Biochemist: The target is cytidine deaminase from Alphaproteobacteria: MTEEELVAMARDAALKAYAPYSNFHVGCAIESDNGEVVTGANMENACYRLGICAEQSALTTAQHRFGIDKVRRIAVAGGLRRDGHLAGTEVCTPCGGCRQAMLEAAHVSGADIEIICAGAAGPFTRHLISELLPHGFGPDNLEG

The starting antibody Fv, numbered sequentially along each chain, is: VH: EVQLQESGTELVKPGASVKISCKASGYTFASYGMHWVKQRPEQGLEWIGYIYPGLGFIKYNEKFKVKATLTADQSSSTAYMQLNSLTSEDSAVYFCKRQGFSSREGEYWGQGTTLTVSS VL: DIELTQSPSSLSASLGGKVTITCKASQDIKNNLGWYQHKPGKGPRLLIHYASKLAPGIPSRFRGSGSGRDYSFSISNLEGGDIATYYCLQYFSGQTFGGGTKLEIK

In silico complex, binder last:
């Protein structure tokens, strides 16, 4: 699967988000080490603590479908929904909680994970999850 | 600092078994994968497999799935590799390696265990 | 299994020179490739991860590049301390080392 195809799947998934409060729709596509792909989208809630990001939605599906130890690439895309399409050019990046969830998948799999971030259109940015969370909550923080 | 201390040099007879240890310190043992690598001069480096102690995931290189058994003891922070039915082809240096993502964290290697299988 | 074909198997070069080593994978490994330095009596040392990213503390005269199936590694301004065997490693699916390249400096 090409990078462009994976981002397109994330953009399509974003259109299935439940985002009535912000209208900011986020989709996520996760590719396994054998090319299987699952998707997720954000689900907002009036109680913001109960909202679920697209990345966590997709990761739970990945665990069910093939196991998070097989995750290799993740695309995240988002934008405002307008006339049935995503709009805007701002690149959507994972929040800190979602970065931590993806970092655990990297540790379990024994391999770093490429994160591709996109907006509704335009160029992508590319990161390793280890680069996006340089000072995040790590395994050593559980000692105590 | 992260340290991996392997068991010492082993001299064993063909057909026997050996259990090599890798004692970890300086990090949360349960939260990182431990890999095993075989080194022979003519064959170079070969990946044997890994164990993720906290979740009990174990993966083997298919070539070693019958030869090697990986275990871990969280209470002693020690990973183990048992090698069975030893032959001269099992004579090698065996390294344990704690996985790491090099952008922030280095990999950490044990000092190596030299195994010699001879009659 | 993913195979890595590493070339050449040995090299000889002069101090201050430059060498290039290649590694070809049997399939697209999506930049999941590292380069290691191995000296006798020591454990391997990671130099490059994710095809082109320097490991912590590794000088920029070590360089990796490539994508898909085809990867290259170079050392510029060769020093005596660079005498070693160099390996590529794929970690996309399982892990596989290349056959190694012995570097000698004259």
């Amino acid at each position: 699967m090409t990078e462009e195809e994976l981002v397109a799947m994330a953009r399509d998934a974003a259109l299935k988000a439940y985002a009535p409060y912000s209208n900011f729709h986020v989709g996520c596509a996760i590719e396994s080490d054998n090319g299987e792909v699952v998707t997720g989208a954000n689900m907002e809630n009036a109680c913001y603590r109960l909202g679920i990001c697209a990345e966590q939605s997709a990761l739970t599906t990945a665990q069910h479908r093939f196991g998070i130890d097989k995750v290799r690439r993740i695309a995240v895309a988002g934008g405002l929904r307008r006339d049935g399409h995503l709009a805007g050019t701002e690149v959507c990046t994972p929040c800190g909680g979602c970065r931590q969830a993806m970092l655990e998948a990297a540790h379990v799999s024994g391999a770093d994970i490429e994160i591709i971030c996109a907006g509704a259109a335009g160029p992508f940015t590319r990161h390793l999850i280890s680069e996006l969370l340089p000072h995040g909550f790590g395994p050593d923080n559980l000692e105590g | 600092e992260v340290q991996l201390q392997e068991s010492g040099t082993e001299l064993v007879k063909p057909g026997a078994s050996v259990k090599i240890s890798c004692k970890a310190s300086g990090y949360t043992f349960a939260s990182y994968g431990m890999h095993w690598v075989k080194q022979r001069p003519e064959q170079g480096l070969e990946w044997i497999g890994y164990i993720y102690p906290g979740l009990g995931f174990i993966k083997y290189n298919e070539k070693f799935k019958v030869k090697a058994t990986l275990t871990a003891d969280q209470s002693s922070s020690t990973a183990y590799m048992q090698l069975n039915s030893l032959t001269s082809e099992d004579s090698a240096v065996y390294f344990c390696k704690r996985q790491g993502f090099s952008s922030r964290e280095g990999e950490y290697w044990g000092q190596g265990t030299t195994l010699t299988v001879s009659s | 299994d993913i195979e890595l074909t590493q070339s050449p198997s040995s090299l000889s070069a002069s101090l201050g020179g430059k060498v290039t080593i290649t590694c070809k994978a049997s399939q697209d490994i999506k930049n999941n490739l590292g380069w290691y330095q191995h000296k006798p009596g020591k454990g391997p040392r990671l130099l490059i991860h994710y095809a082109s990213k320097l490991a912590p503390g590794i000088p920029s005269r070590f360089r990796g590049s490539g994508s898909g199936r085809d990867y290259s590694f170079s050392i510029s301004n060769l020093e005596g301390g660079d005498i070693a065997t160099y390996y590529c490693l794929q970690y996309f699916s399982g892990q596989t080392f290349g056959g190694g390249t012995k570097l000698e400096i004259k």

Structural biologist: All structures and outcomes here come from computational prediction, not from measurement.

Biochemist: The first candidate combines heavy Y50A and R104G. The tyrosine hydrogen-bonds to the target backbone at V108, the arginine at P134. Does this weaken or strengthen the grip?

Structural biologist: It greatly weakens the predicted grip, and no reliable pose emerges. Both hydrogen-bonding side chains are gone, so neither can be singled out.

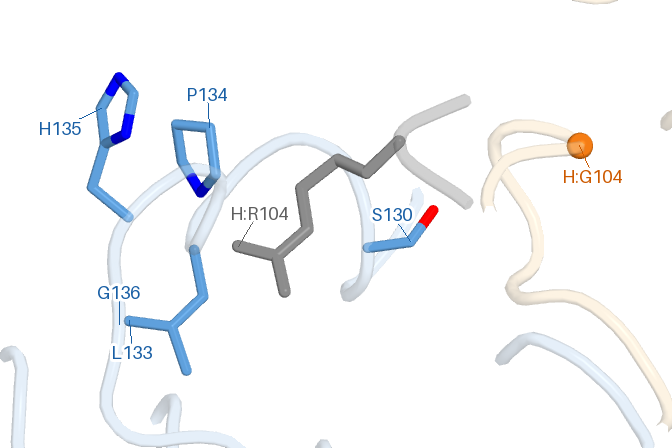
Heavy R104G overlaid on the baseline pose near target P134 and H135, with the old side chain gray, the new orange and the target blue. In every panel, a dashed line is a polar contact in that particular model; the discussion ignores those that don't recur across predictions.

Biochemist: Heavy S103 hydrogen-bonds to target S130, and light F92 rests against target D33 and R72. Would heavy S103N with light F92I tighten or loosen the hold?

Structural biologist: Loosen it sharply, by prediction, leaving the placement uncertain. Either the longer asparagine or the missing ring could be responsible.

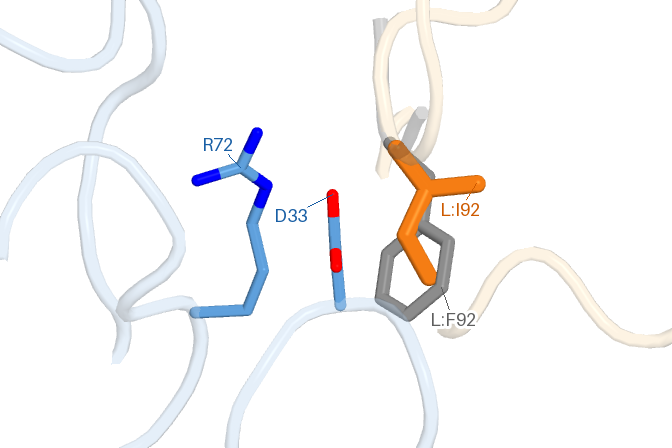
Light F92I on the baseline pose, beside target D33 and R72.

Biochemist: Heavy Q99 hydrogen-bonds to the backbone of target H107. Will the target be bound less tightly after heavy Q99R?

Structural biologist: Yes, less tightly in the model, with no dependable pose. This spot may accommodate a bulky, charged group poorly.

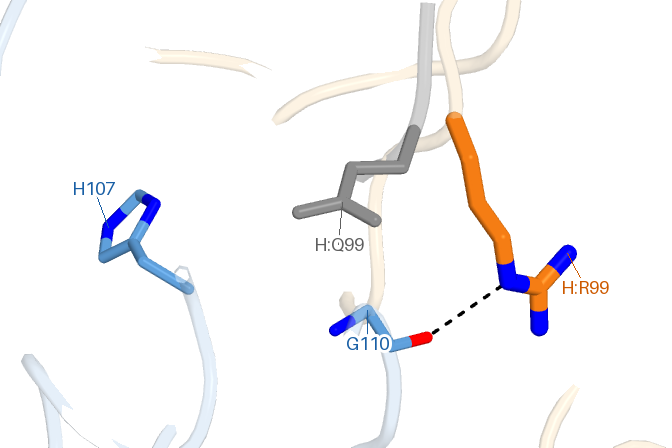
Heavy Q99R near target H107 and G110.

Biochemist: If heavy Y50V were the only difference from the baseline, removing the hydroxyl that bonds to target V108, would binding remain the same?

Structural biologist: No, predicted binding falls steeply and the pose is unresolved. Changing this position alone does harm, probably because valine cannot reach the target backbone.

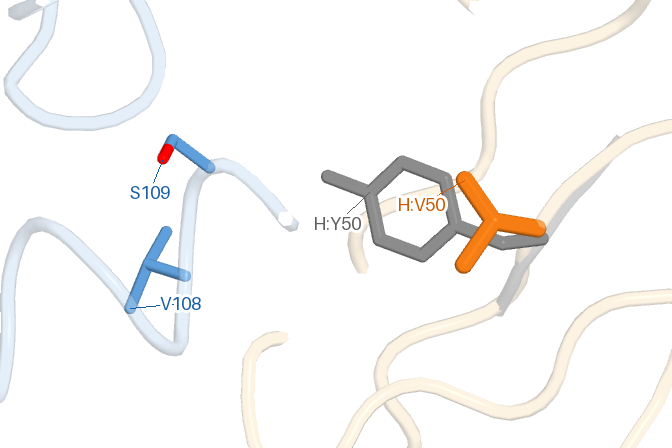
Heavy Y50V on the baseline pose, near target V108 and S109.

Biochemist: Heavy F101 nestles against target A106, H107, G110, A111 and D112. Does heavy F101R weaken or strengthen the grip?

Structural biologist: It weakens the modelled grip severely, with no convincing pose. The acidic target D112 might seem to invite arginine, but this patch apparently prefers a nonpolar ring.

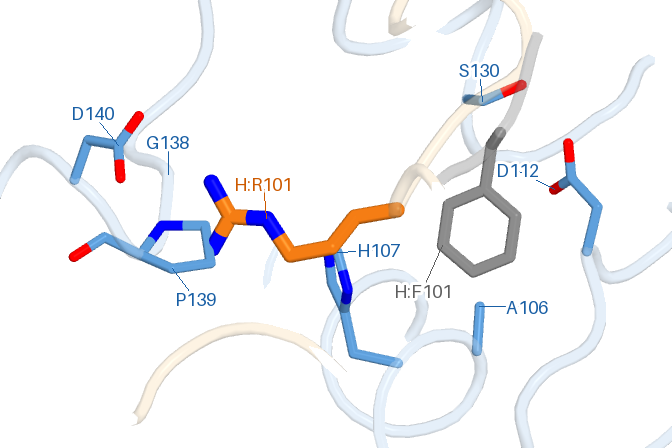
Heavy F101R on the baseline pose, near target A106, H107 and D112.

Biochemist: Heavy Y27 grazes target D140, while heavy Y32 lies against target H107 and P139. Would heavy Y27F with Y32R tighten or loosen the hold?

Structural biologist: Likely neither, by prediction, so the baseline stays. Heavy F27 makes no lasting contact, heavy R32 forms a salt bridge with target D140, and heavy T28 also meets that aspartate. These gains may offset the lost packing.

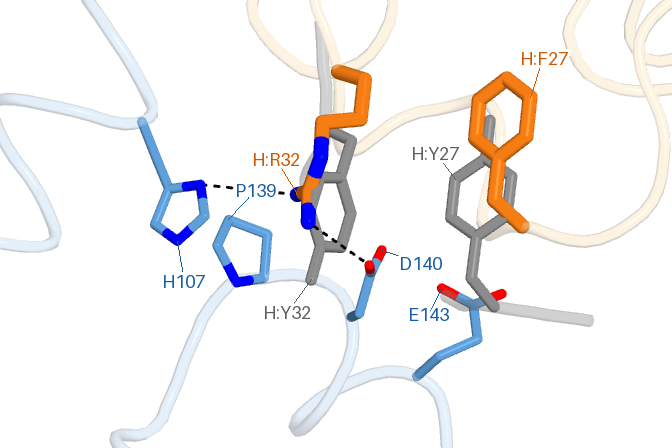
Heavy Y32R and Y27F with target H107, P139 and D140.

Biochemist: Heavy R104 leans on target P134 and bonds to its backbone. Will the target be bound less tightly after heavy R104E?

Structural biologist: Yes, far less tightly in the prediction, which settles on no pose. Glutamate is shorter, oppositely charged and unable to donate a hydrogen bond, and any of these could matter.

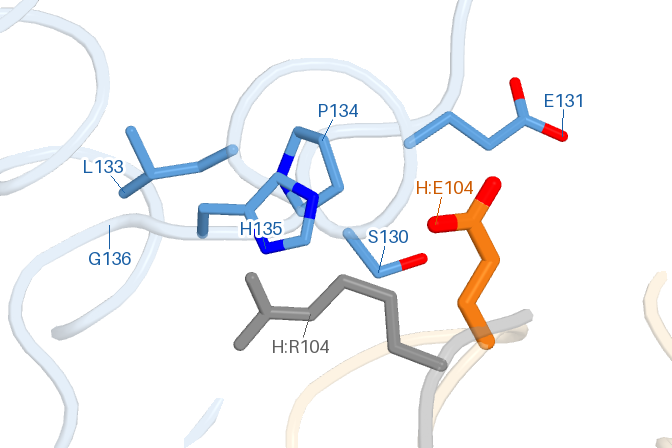
Heavy R104E on the baseline pose, near target E131, P134 and H135.

Biochemist: Light N32 only brushes target D112. With light N32F as the sole replacement, would binding remain the same?

Structural biologist: No, predicted binding increases, and this becomes the baseline. The ring lies against target R72, plausibly filling underused space. Heavy Y50 gains packing with target V108 and S109, and heavy Y52 with target H107, although heavy R104 loses its bond to target P134.

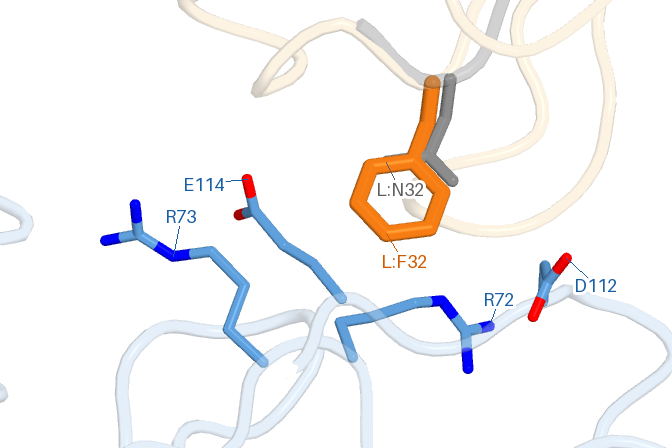
Light N32F among target R72, R73, D112 and E114.

Biochemist: Heavy Y50 now has that packing plus its backbone bond to target V108. Does heavy Y50P weaken or strengthen the grip?

Structural biologist: It weakens the computed grip greatly, leaving no trustworthy pose. Like alanine and valine, proline lacks the ring and hydroxyl this position seems to need.

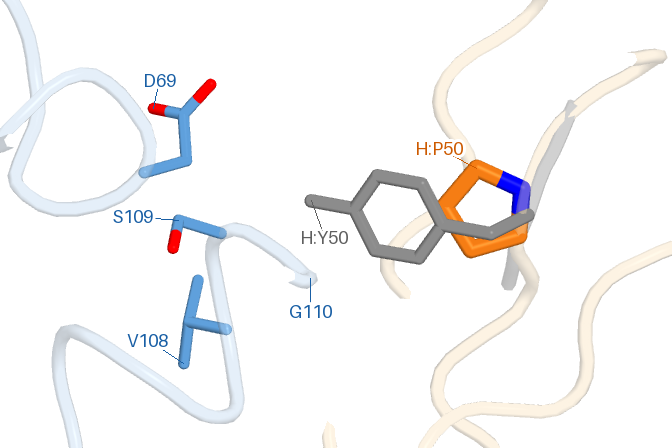
Heavy Y50P on the baseline pose, near target V108, S109 and G110.

Biochemist: Heavy F101 covers the patch around target H107, and heavy R104 now hydrogen-bonds to target H135. Would heavy F101P with R104L tighten or loosen the hold?

Structural biologist: Loosen it greatly, the model says. The proline only skims target D112, the leucine meets target S130, and heavy Y32 and Q99 lose contacts with target H107. Lost aromatic packing may contribute, but the replacements cannot be separated.

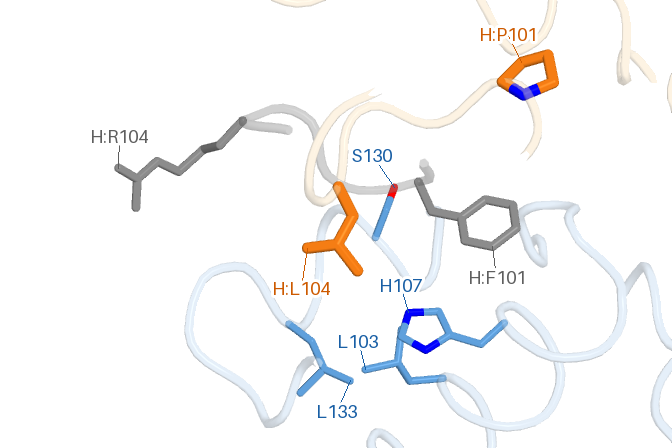
Heavy F101P and R104L near target H107 and S130, with the baseline overlaid on the new pose.

Biochemist: Heavy Q99 hydrogen-bonds to target H107, while light I29 has no stable target contact. Will the target be bound less tightly after heavy Q99I with light I29V?

Structural biologist: Yes, far less tightly by prediction, with the placement unclear. Branched isoleucine may fit badly, or the valine may disturb its own loop.

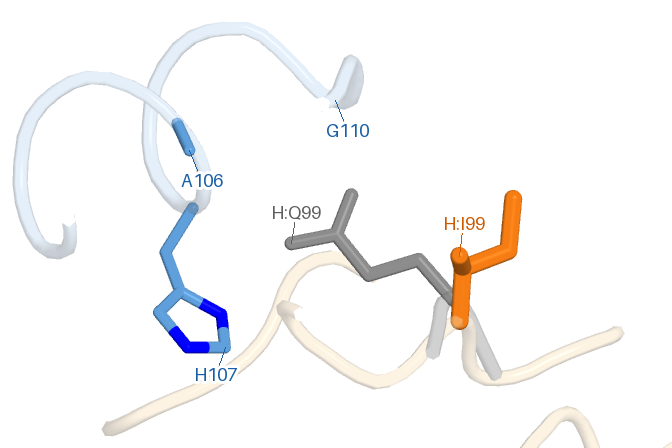
Heavy Q99I on the baseline pose, near target A106, H107 and G110.

Biochemist: If only heavy F101T differed, removing the ring from target A106, H107 and G110 through D112, would binding remain the same?

Structural biologist: No, it is expected to drop sharply, and no firm pose appears. Threonine is probably too small to cover that surface.

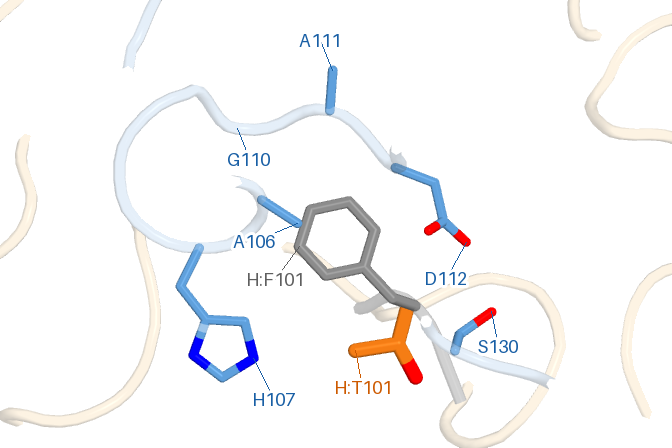
Heavy F101T with target A106, H107 and D112.

Biochemist: Light H49, in the framework, just reaches target L128, and light F92 contacts target D33 and R72. Does light H49W with F92Q weaken or strengthen the grip?

Structural biologist: It weakens the predicted grip severely, without a credible pose. Both candidates lacking light F92 fare badly, suggesting its ring matters, but each carries another replacement.

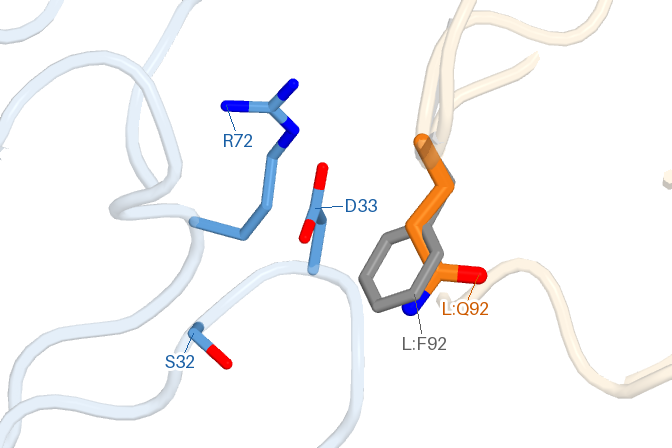
Light F92Q on the baseline pose, near target S32, D33 and R72.

Biochemist: Heavy L55 makes glancing contact with target E104 and V108. Would heavy L55V tighten or loosen the hold?

Structural biologist: Tighten it, in the model, and it joins the baseline. Valine makes the same faint contacts, so these do not explain the gain. Elsewhere, heavy K59 gains a salt bridge with target D69, heavy Y50 moves its backbone bond from target V108 to H107, and heavy Q99 loses its own. The interface may be resettling.

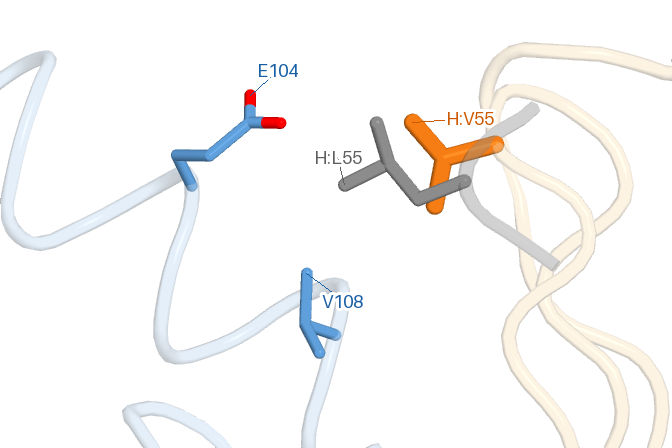
Heavy L55V beside target E104 and V108.

Biochemist: Light Y50 hydrogen-bonds to target E114 and sits against it and target L128. Will the target be bound less tightly after light Y50W?

Structural biologist: Yes, far less tightly by prediction. The pose changes, with tryptophan on target A106, H107 and G110 through D112, bonding to the glycine's backbone. Larger and lacking the hydroxyl, it probably suits the original site poorly.

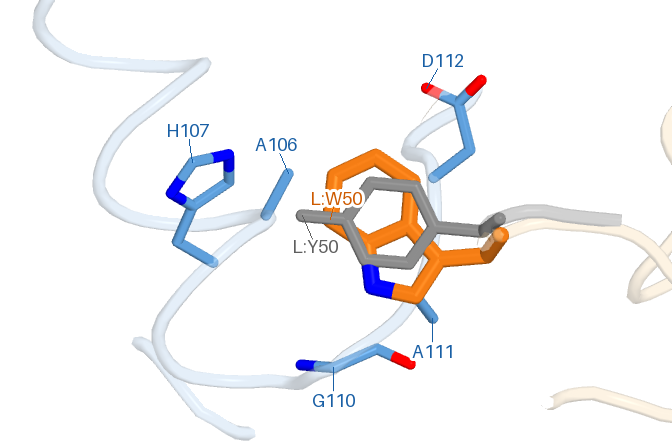
Light Y50W near target H107, G110 and D112, with the baseline overlaid on the new pose.

Biochemist: Heavy Q99 now rests on target G110, and light Y91 grazes target R72 and A111. If heavy Q99M and light Y91D were the only differences, would binding remain the same?

Structural biologist: No, computed binding increases, and both are kept. Methionine spreads across target A106, H107, G110 and A111, while the backbone of light D91 hydrogen-bonds to target R72. Heavy H35 and K59 gain bonds to the target backbone at G110 and S109. A flexible, nonpolar chain may suit that patch, and an acid may suit the nearby arginine, but neither replacement is isolated.

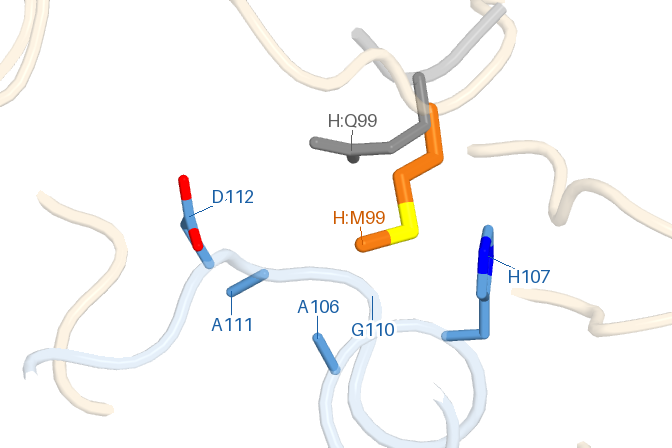
Heavy Q99M among target A106, H107, G110 and A111.

Biochemist: Which design is best overall?

Structural biologist: The one carrying heavy L55V and Q99M with light N32F and Y91D, predicted to bind far better than the start: VH: EVQLQESGTELVKPGASVKISCKASGYTFASYGMHWVKQRPEQGLEWIGYIYPGVGFIKYNEKFKVKATLTADQSSSTAYMQLNSLTSEDSAVYFCKRMGFSSREGEYWGQGTTLTVSS VL: DIELTQSPSSLSASLGGKVTITCKASQDIKNFLGWYQHKPGKGPRLLIHYASKLAPGIPSRFRGSGSGRDYSFSISNLEGGDIATYYCLQDFSGQTFGGGTKLEIK

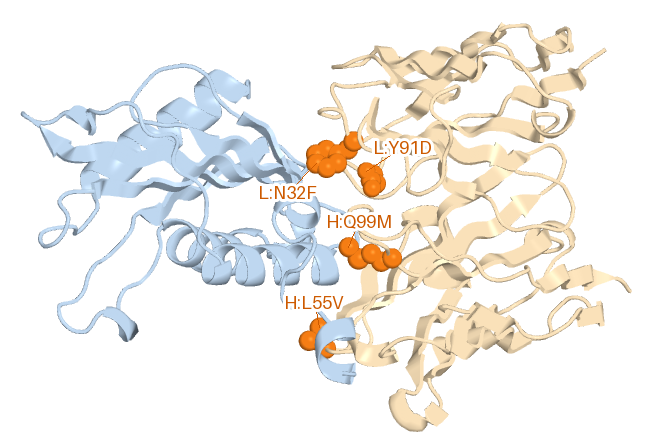
The final complex, with the target pale blue, the binder pale orange and the replaced side chains as orange spheres.

Biochemist: What does this target want from a binder?

Structural biologist: The predictions favor covering target A106 through D112 with uncharged side chains and hydrogen-bonding to that stretch's backbone. Heavy F101 and Y50 have the clearest support, and flexible heavy M99 fits alongside them. Around target R72, they favor an aromatic ring at light 32 and probably light 92, with aspartate at light 91 supported only together with heavy M99. They also favor light Y50 against target E114, a long, positive heavy R104 near target P134, and the smaller valine at heavy 55.

They argue against stripping the ring from heavy 50 or 101, putting arginine at heavy 99, reversing the charge at heavy 104, or enlarging light 50 to tryptophan.